# Refining an antibody against a recombinase domain

The target was a protein from Bacillota containing a resolvase/invertase-type recombinase catalytic domain. Its binding site was a largely helical patch where aromatic and charged side chains sat close together.

Target sequence: MAKTKILVLVKANPSPFAKEVLQYQEKLIRENIDLSKVTLCGTYRFIGKELNFNSFKESCIIQKIRARSIDQIMIISKNIISSDISVCNDFEYFCNHYGVDLIELSSLFQVMNEIIRILR

Starting antibody Fv: VH: QVQLVQSGAEVKKPGASVKVSCKASGYTSKYAINHWVRQAPGQGLEWMGYIFSDKGIYKYNEKFRGKATMTSDTSASTAYMELSSLRSDDTAVYYCARPVNKRSFSGYWGQGTTVTVSS VL: DIVMTQSPSTLSASVGDRVTITCKASQDVFDDVAWYQQKPGKAPKLLISDAKTLQSGVPSRFSGSGSGTEFTLTISSLQPDDFATYFCQQIFSPTGTFGQGTKLEIK

Computed backbone of the complex, before any changes:
Amino acid sequence: MAKTKILVLVKANPSPFAKEVLQYQEKLIRENIDLSKVTLCGTYRFIGKELNFNSFKESCIIQKIRARSIDQIMIISKNIISSDISVCNDFEYFCNHYGVDLIELSSLFQVMNEIIRILR
Amino acid sequence: QVQLVQSGAEVKKPGASVKVSCKASGYTSKYAINHWVRQAPGQGLEWMGYIFSDKGIYKYNEKFRGKATMTSDTSASTAYMELSSLRSDDTAVYYCARPVNKRSFSGYWGQGTTVTVSS
Amino acid sequence: DIVMTQSPSTLSASVGDRVTITCKASQDVFDDVAWYQQKPGKAPKLLISDAKTLQSGVPSRFSGSGSGTEFTLTISSLQPDDFATYFCQQIFSPTGTFGQGTKLEIK
Repeated sequence: MAKTKILVLVKANPSPFAKEVLQYQEKLIRENIDLSKVTLCGTYRFIGKELNFNSFKESCIIQKIRARSIDQIMIISKNIISSDISVCNDFEYFCNHYGVDLIELSSLFQVMNEIIRILR
Repeated sequence: QVQLVQSGAEVKKPGASVKVSCKASGYTSKYAINHWVRQAPGQGLEWMGYIFSDKGIYKYNEKFRGKATMTSDTSASTAYMELSSLRSDDTAVYYCARPVNKRSFSGYWGQGTTVTVSS
Repeated sequence: DIVMTQSPSTLSASVGDRVTITCKASQDVFDDVAWYQQKPGKAPKLLISDAKTLQSGVPSRFSGSGSGTEFTLTISSLQPDDFATYFCQQIFSPTGTFGQGTKLEIK
């Protein structure tokens, strides 16, 4: 049975602690991956204040999305992409345009909390 | 098979506003992205923006920022576009369009709504 | 923004002719180009997606080619129903820019 092909994306603003921020994001995401059901195709790490459509266009992540070789991109929250909502929207649109689902870990926790709250 | 049915033609005076609707029926995708495209008389097609209600994302062509407001009512499978502070150069046919699947831009088109702005 | 420049603006042809319409992008858009047919008073109709992929129900006399910055729409043997205006569109970026159109007229 074919496993879901995923790409992990982590981003931190420039700071003395940027590397630790990236490592923390990777840890949280990897703790929520079932390797019996998914294939990890790569992890992309960025340090920078803002990303924009041109930055994503020039990166190998754009090439991966366009190649249609992955099924999902996992991130903590799309807010890590940019403080500019337009940039975040462009990235999410781009993923969906090529049939790549953007999976926010924060959204998964929210869904779980909602289910628990309802069952109470 | 998806059908997009738009509201009827509108005649407005300068300074007024208009709200165009686009109702989807048939086998609709749960990815309810709606594009809006304008065509002035004798002119080409101009993208105005999209609203992707399932994802809560949107984008406006900068030319129409402040002029157009796009909304949707997912329970009614209806998208809306409101044009404010109408001027004579807003006279055009306004189309809604939706993708056939995730990898298309627009394969389903509404019939168009003619908005005429005259004094 | 990505500019799509279409040529010619107007094309006169006879039934049975082979016609070619070109579209040039201001930057690399890969194969993310669509082609539309529009008849007077009607909405555009999607003919070709991803530069080359013919849509369901579109006659096989229509074909698309190209990648990167140059794209063509070809009608191999023109039929009476094919006289219309044709638009290309880049679908690489969310802004979905259209070419200015090519009016295909009967000679």

Antibody residues carry H: for the heavy chain or L: for the light chain and are numbered sequentially along each. Unprefixed residues belong to the target. All structures, and every gain, loss or tie, were computed rather than measured.

## 1. H:I57R/L:I91H

H:Ile57 in CDR-H2 rested against Asn89, Glu92 and Tyr93, while L:Ile91 in CDR-L3 made a backbone hydrogen bond to His97. The variant was predicted to be a far poorer binder than the starting design. It could not be placed reliably on the target, leaving the cause unclear.

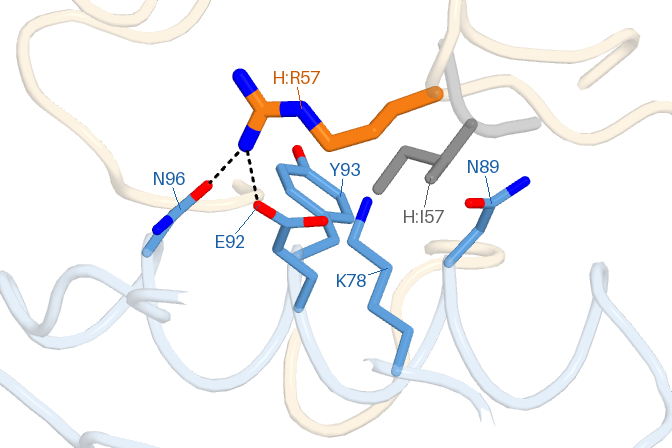
H:I57R near target Asn89, Glu92 and Tyr93, with the old side chain gray, the new one orange and target residues blue. In every panel, a dashed line is a polar contact in that particular model; a bond that most other predictions lack is treated as absent in the text.

## 2. H:Y50M/H:I57V

In CDR-H2, H:Tyr50 leaned on Tyr93, which H:Ile57 touched along with Asn89 and Glu92. Replacing both was a large predicted loss for binding. No dependable complex emerged, perhaps because the surface fitted around Tyr93 had been reshaped.

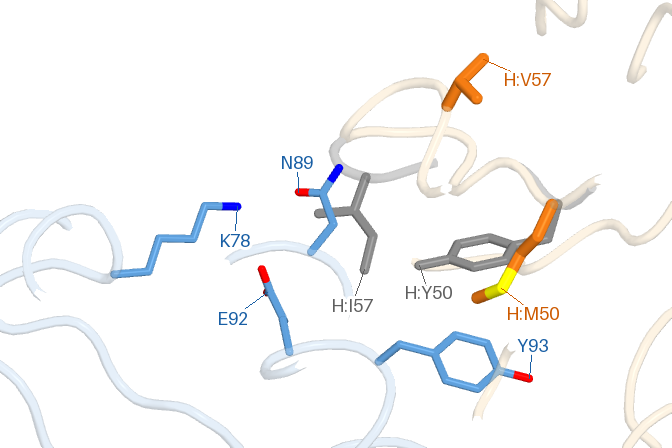
H:Y50M/H:I57V overlaid on the earlier design's pose, near target Asn89, Glu92 and Tyr93.

## 3. H:K102R/L:P94D

H:Lys102 in CDR-H3 touched Gly99, and L:Pro94 in CDR-L3 nestled against Phe53, Asp90 and Tyr93. The prediction classed this pair as strongly affinity-reducing. The binding geometry was uncertain, but an aspartate would plausibly be unwelcome beside aromatic rings and the negative Asp90.

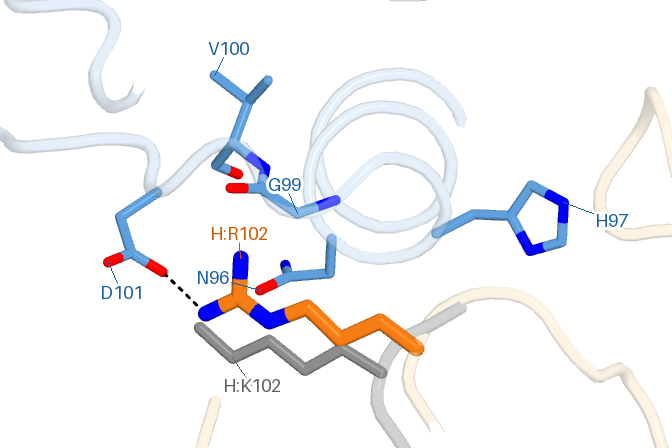
H:K102R with target His97, Gly99 and Asp101.

## 4. H:K30T/H:K102R

H:Lys30 in CDR-H1 had no lasting target contact, while H:Lys102 lay against Gly99. Predicted binding was about on par with the starting design, which was retained.

H:Arg102 still touched Gly99 and added a salt bridge to Asp101 and a backbone hydrogen bond to His97, but L:Pro94 lost Phe53. Since arginine appeared tolerated here, L:P94D was the likelier culprit in variant 3.

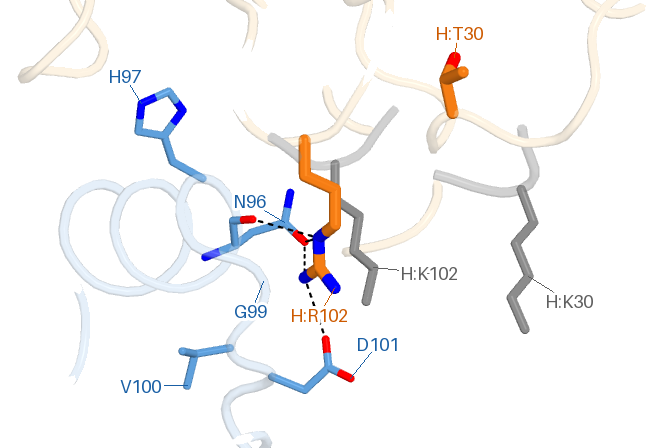
H:K30T/H:K102R with target His97, Gly99 and Asp101.

## 5. H:Y50F

This change removed only the hydroxyl from H:Tyr50, which sat against Tyr93. It was a large loss for computed binding, with no trustworthy placement. The starting contacts did not explain this, since the hydroxyl had no identified hydrogen bond to the target.

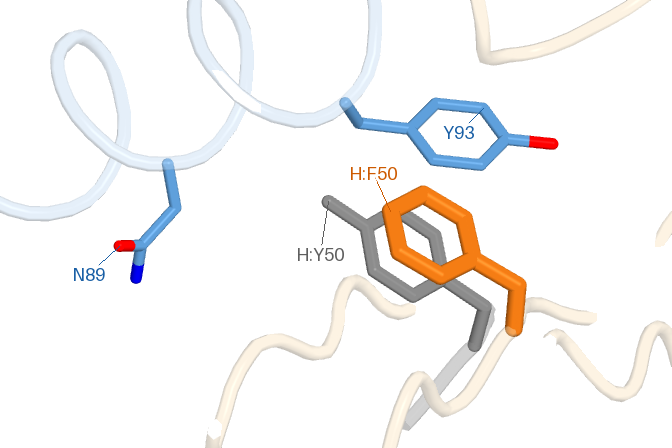
H:Y50F beside target Asn89 and Tyr93.

## 6. L:F30V/L:D32S

In CDR-L1, L:Phe30 lay against Arg66, while L:Asp32 formed a salt bridge with Arg66 and hydrogen-bonded to Tyr98. The pair was modelled as sharply affinity-reducing. No reliable structure resulted, but the smaller, neutral side chains may have deprived Arg66 of both aromatic cover and a countercharge.

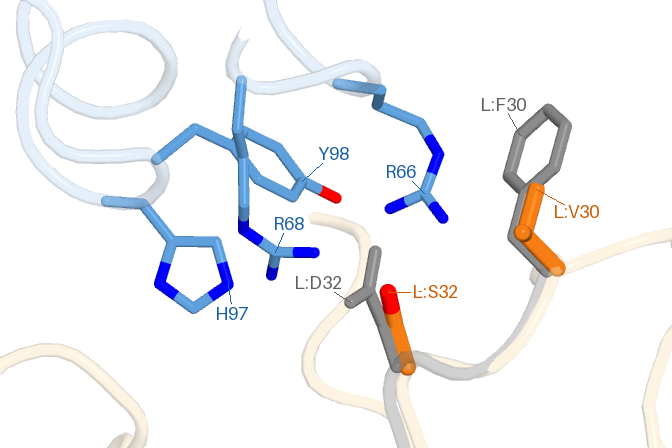
L:F30V/L:D32S overlaid on the earlier design's pose, near target Arg66 and Tyr98.

## 7. H:R103W/L:F92L

H:Arg103 in CDR-H3 touched Tyr98 and the similarly charged Arg68. L:Phe92 in CDR-L3 spanned Phe53, Lys57 and Phe94. The variant was expected to bind more weakly than the starting design.

H:Trp103 contacted Arg68, Tyr98 and Gly99, with a backbone hydrogen bond to Arg68. However, L:Leu92 reached only Phe53, which L:Pro94 no longer touched. Thinner light-chain packing may have outweighed any relief of charge repulsion.

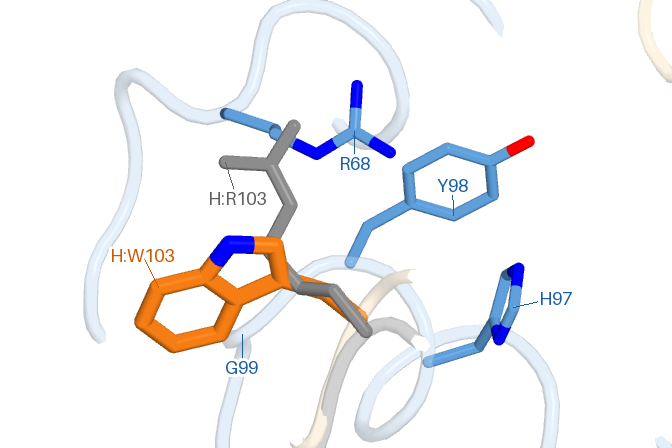
H:R103W with target Arg68, Tyr98 and Gly99.

## 8. H:Y50H/L:D50S

H:Tyr50 bordered Tyr93, whereas L:Asp50 in CDR-L2 had no consistent target partner. Changing them was a large predicted loss for binding, and the complex was unresolved. Given variant 5, losing the tyrosine seemed the likelier cause.

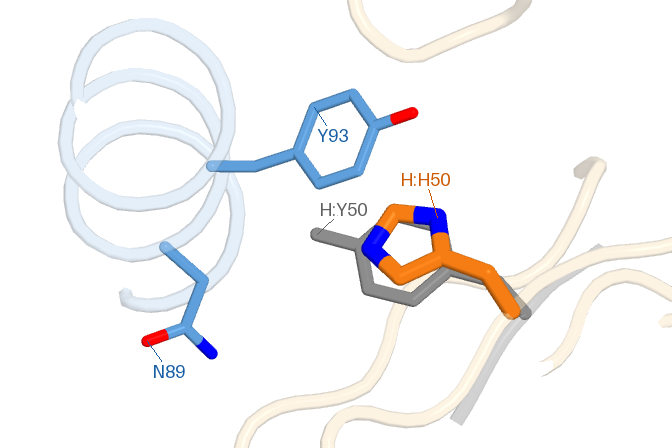
H:Y50H beside target Asn89 and Tyr93.

## 9. H:Y31H/H:K55Q

H:Tyr31 in CDR-H1 only grazed Asp101, and H:Lys55 in CDR-H2 brushed Glu92 and Asn96. The variant was computed to be affinity-reducing. Its placement was uncertain, though removing a positive charge near Glu92 might have weakened a useful attraction.

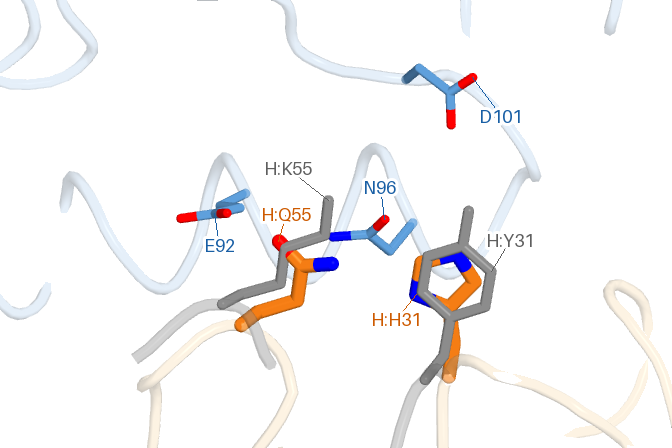
H:Y31H/H:K55Q with target Glu92, Asn96 and Asp101.

## 10. L:F30Q/L:F92M

L:Phe30 covered Arg66, and L:Phe92 met Phe53, Lys57 and Phe94. With both replaced, the antibody was predicted to bind far more poorly than the starting design. No convincing arrangement appeared, possibly because flexible side chains could not replace the broad, flat rings.

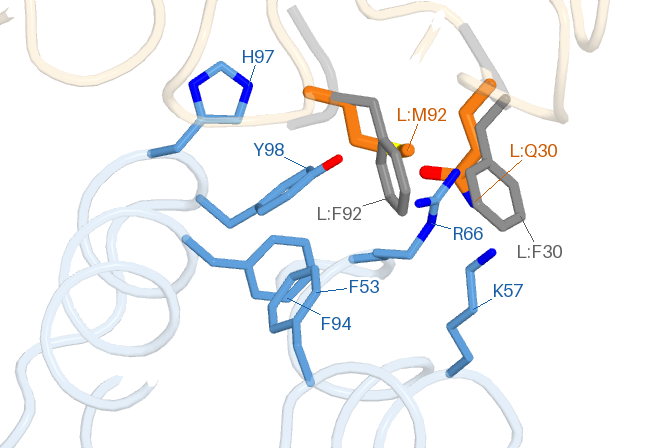
L:F30Q/L:F92M with target Phe53, Lys57, Arg66 and Phe94.

## 11. H:F52W

H:Phe52 in CDR-H2 rested on Asn96. Enlarging it to tryptophan was a predicted gain for binding, and this became the best design so far.

H:Trp52 reached across Glu92, Tyr93 and Asn96, and H:Lys55 gained a salt bridge to Glu92. In exchange, H:Ile57 lost Glu92 and Tyr93, and H:Lys59 lost its hydrogen bond to Ser86. The wider ring's coverage of the helix and the new charge pair probably more than compensated.

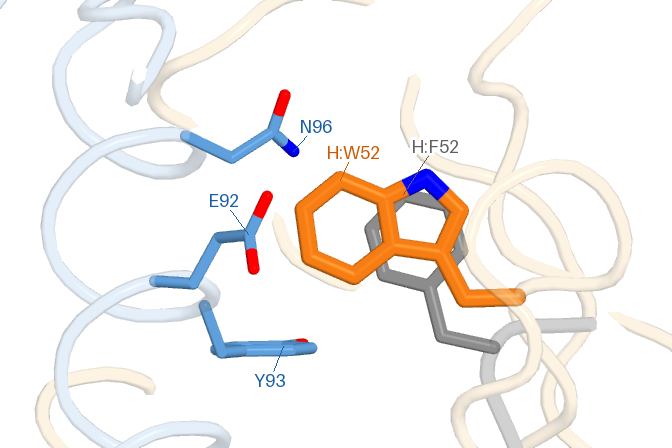
H:F52W with target Glu92, Tyr93 and Asn96.

## 12. H:I33V/L:D32N

In the H:F52W design, H:Ile33 of CDR-H1 touched Tyr93 and L:Asp32 hydrogen-bonded to Tyr98. The changes were predicted to be strongly affinity-reducing and gave no dependable structure. Either trimming a methyl group near Tyr93 or neutralizing the aspartate could have been responsible.

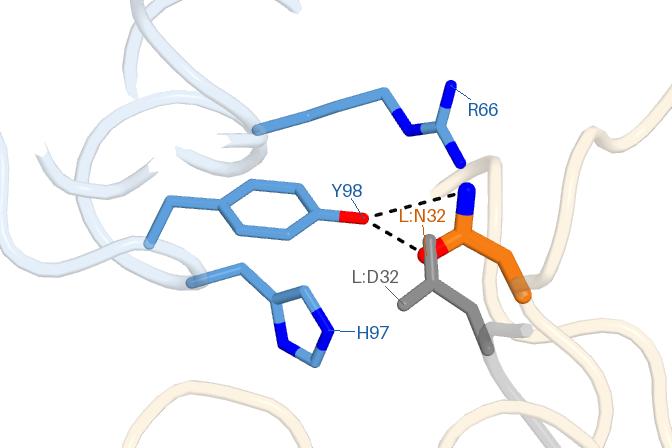
L:D32N with target Arg66, His97 and Tyr98.

## 13. H:F105I/L:P94M

H:Phe105 in CDR-H3 skimmed Tyr93, while L:Pro94 sat against Asp90 and Tyr93. The variant was modelled as a poorer binder than the best design so far.

H:Ile105 just reached His97, and L:Met94 kept the proline's partners. Elsewhere, H:His35 lost its packing against Tyr93, and L:Asp28 and L:Phe30 lost contact with Lys57, suggesting a shift in how the antibody sat.

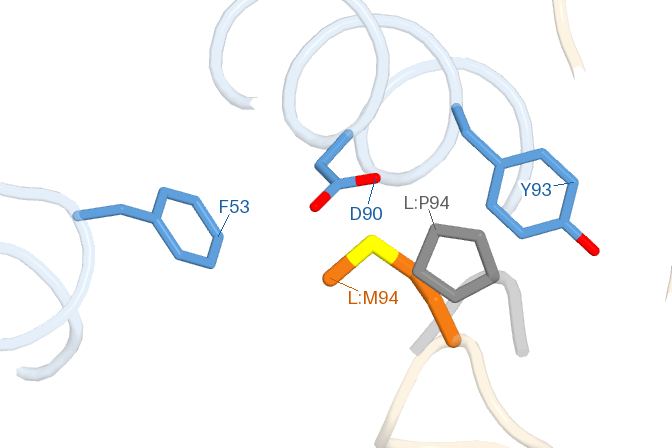
L:P94M with target Phe53, Asp90 and Tyr93.

## 14. H:I57L/L:P94Y

H:Ile57 now touched Asn89, and L:Pro94 lay against Asp90 and Tyr93. Replacing them was a large computed loss for binding, with no reliable geometry. Every variant altering either position had fared worse, hinting that the original shapes mattered, although neither was tested alone.

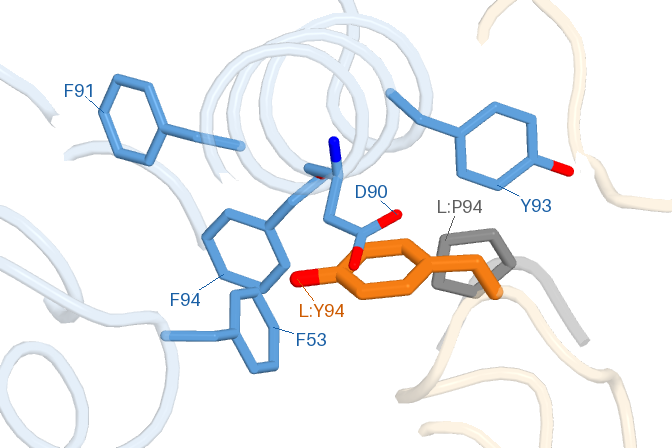
L:P94Y with target Phe53, Asp90, Tyr93 and Phe94.

## 15. H:K59F/L:Q27D

H:Lys59 in CDR-H2 formed a salt bridge with Asp90, while L:Gln27 in CDR-L1 made glancing contact with Lys57. The prediction classed the pair as strongly affinity-reducing. The bound arrangement was uncertain, but leaving Asp90 without its positive partner was a plausible cause.

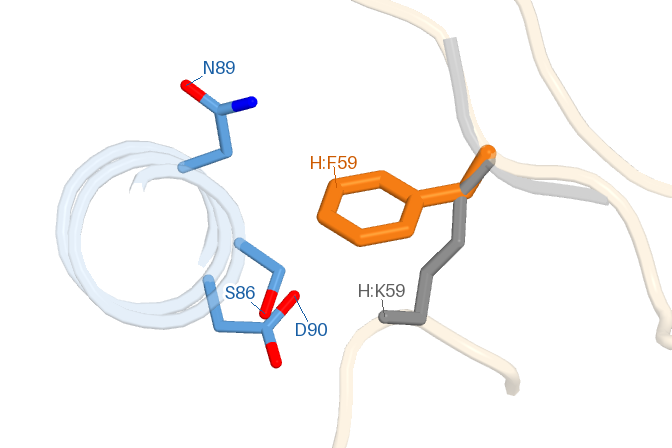
H:K59F overlaid on the earlier design's pose, near target Ser86, Asn89 and Asp90.

## 16. H:P99E/H:S104G

Neither H:Pro99 nor H:Ser104, both in CDR-H3, touched the target consistently. Changing them was a predicted gain for binding, and both changes joined H:F52W in the best design so far.

H:Glu99 lay against Tyr93 and hydrogen-bonded to it, while H:Gly104 made a backbone hydrogen bond to His97. L:Asp28 and L:Phe92 lost contact with Lys57. Glutamate is a good hydrogen-bond acceptor and glycine may have helped the loop settle, but their effects were not separated.

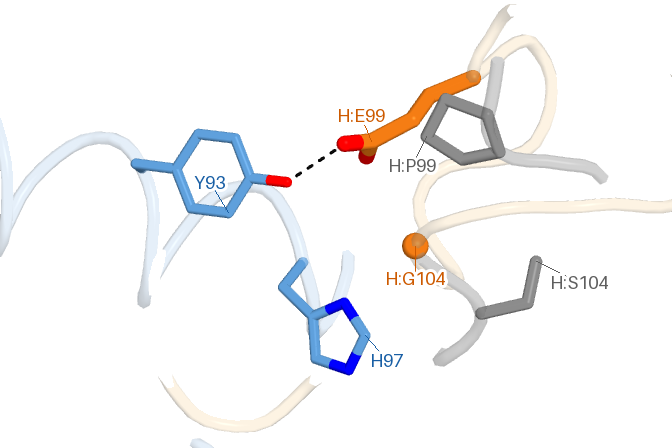
H:P99E/H:S104G with target Tyr93 and His97.

## 17. H:R103H/H:S106M

H:Arg103 still pressed against the positive Arg68, while H:Ser106, also in CDR-H3, had no stable target contact. The variant was predicted to bind better than the best design so far, and both changes were kept.

H:His103 hydrogen-bonded to Arg68, and H:Met106 found no regular partner. H:Glu99 gained a hydrogen bond to His97 as H:Gly104 and L:Ile91 lost their contacts there. H:Lys102 traded packing against Asn96 for a hydrogen bond, and H:Ile57 regained Glu92. A mostly neutral histidine plausibly eased the repulsion, though methionine may have helped indirectly.

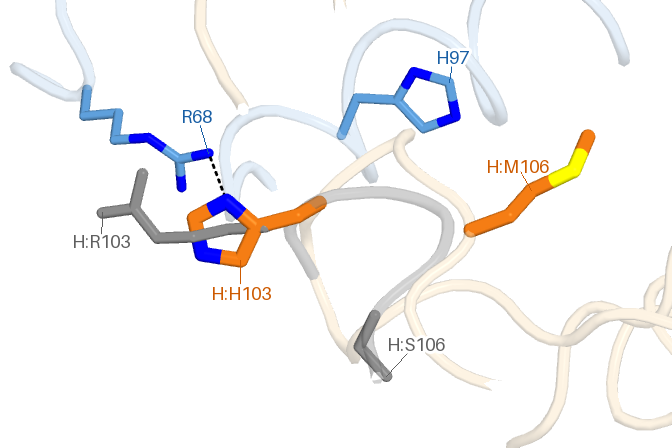
H:R103H/H:S106M with target Arg68 and His97.

## The final design

The overall best was variant 17, carrying H:F52W/H:P99E/H:R103H/H:S104G/H:S106M and an unchanged light chain. It was predicted to bind far better than the starting design, and its interface was modelled with confidence.

Final sequence: VH: QVQLVQSGAEVKKPGASVKVSCKASGYTSKYAINHWVRQAPGQGLEWMGYIWSDKGIYKYNEKFRGKATMTSDTSASTAYMELSSLRSDDTAVYYCAREVNKHGFMGYWGQGTTVTVSS VL: DIVMTQSPSTLSASVGDRVTITCKASQDVFDDVAWYQQKPGKAPKLLISDAKTLQSGVPSRFSGSGSGTEFTLTISSLQPDDFATYFCQQIFSPTGTFGQGTKLEIK

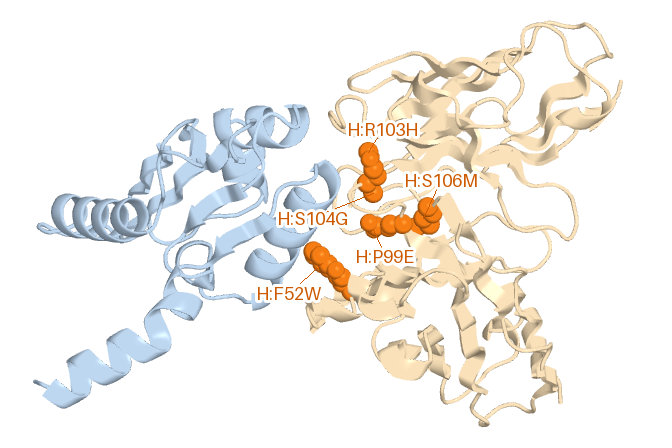
The whole final complex, with the target pale blue, the binder pale orange and side chains that differ from the start as orange spheres.

## What this target wants from a binder

The predictions favored a close-fitting surround for Tyr93, with packing from H:Ile33, H:Tyr50, H:Trp52 and L:Pro94 and hydrogen bonds from H:His35 and H:Glu99. Single changes gave the clearest evidence: tyrosine beat phenylalanine at H:50, and the broader tryptophan beat it at H:52.

Around that center, they favored complementary charges. H:Lys55, H:Lys59 and H:Lys102 faced Glu92, Asp90 and Asp101, respectively, with arginine apparently tolerated at H:102. L:Asp31 and L:Asp32 paired with Arg66, and L:Asp32 also hydrogen-bonded to Tyr98. Aromatic rings suited L:30, against Arg66, and L:92, against Lys57 and Phe94. Near Arg68, the preferred design had histidine at H:103, accompanied by H:Gly104 and H:Met106.

The predictions argued against replacing H:Tyr50. Less directly, since the evidence came from paired changes, they also discouraged altering H:Ile57 or L:Pro94, removing the light chain's contacting rings, neutralizing L:Asp32 or H:Lys59, and placing like charges beside Arg68 or Asp90.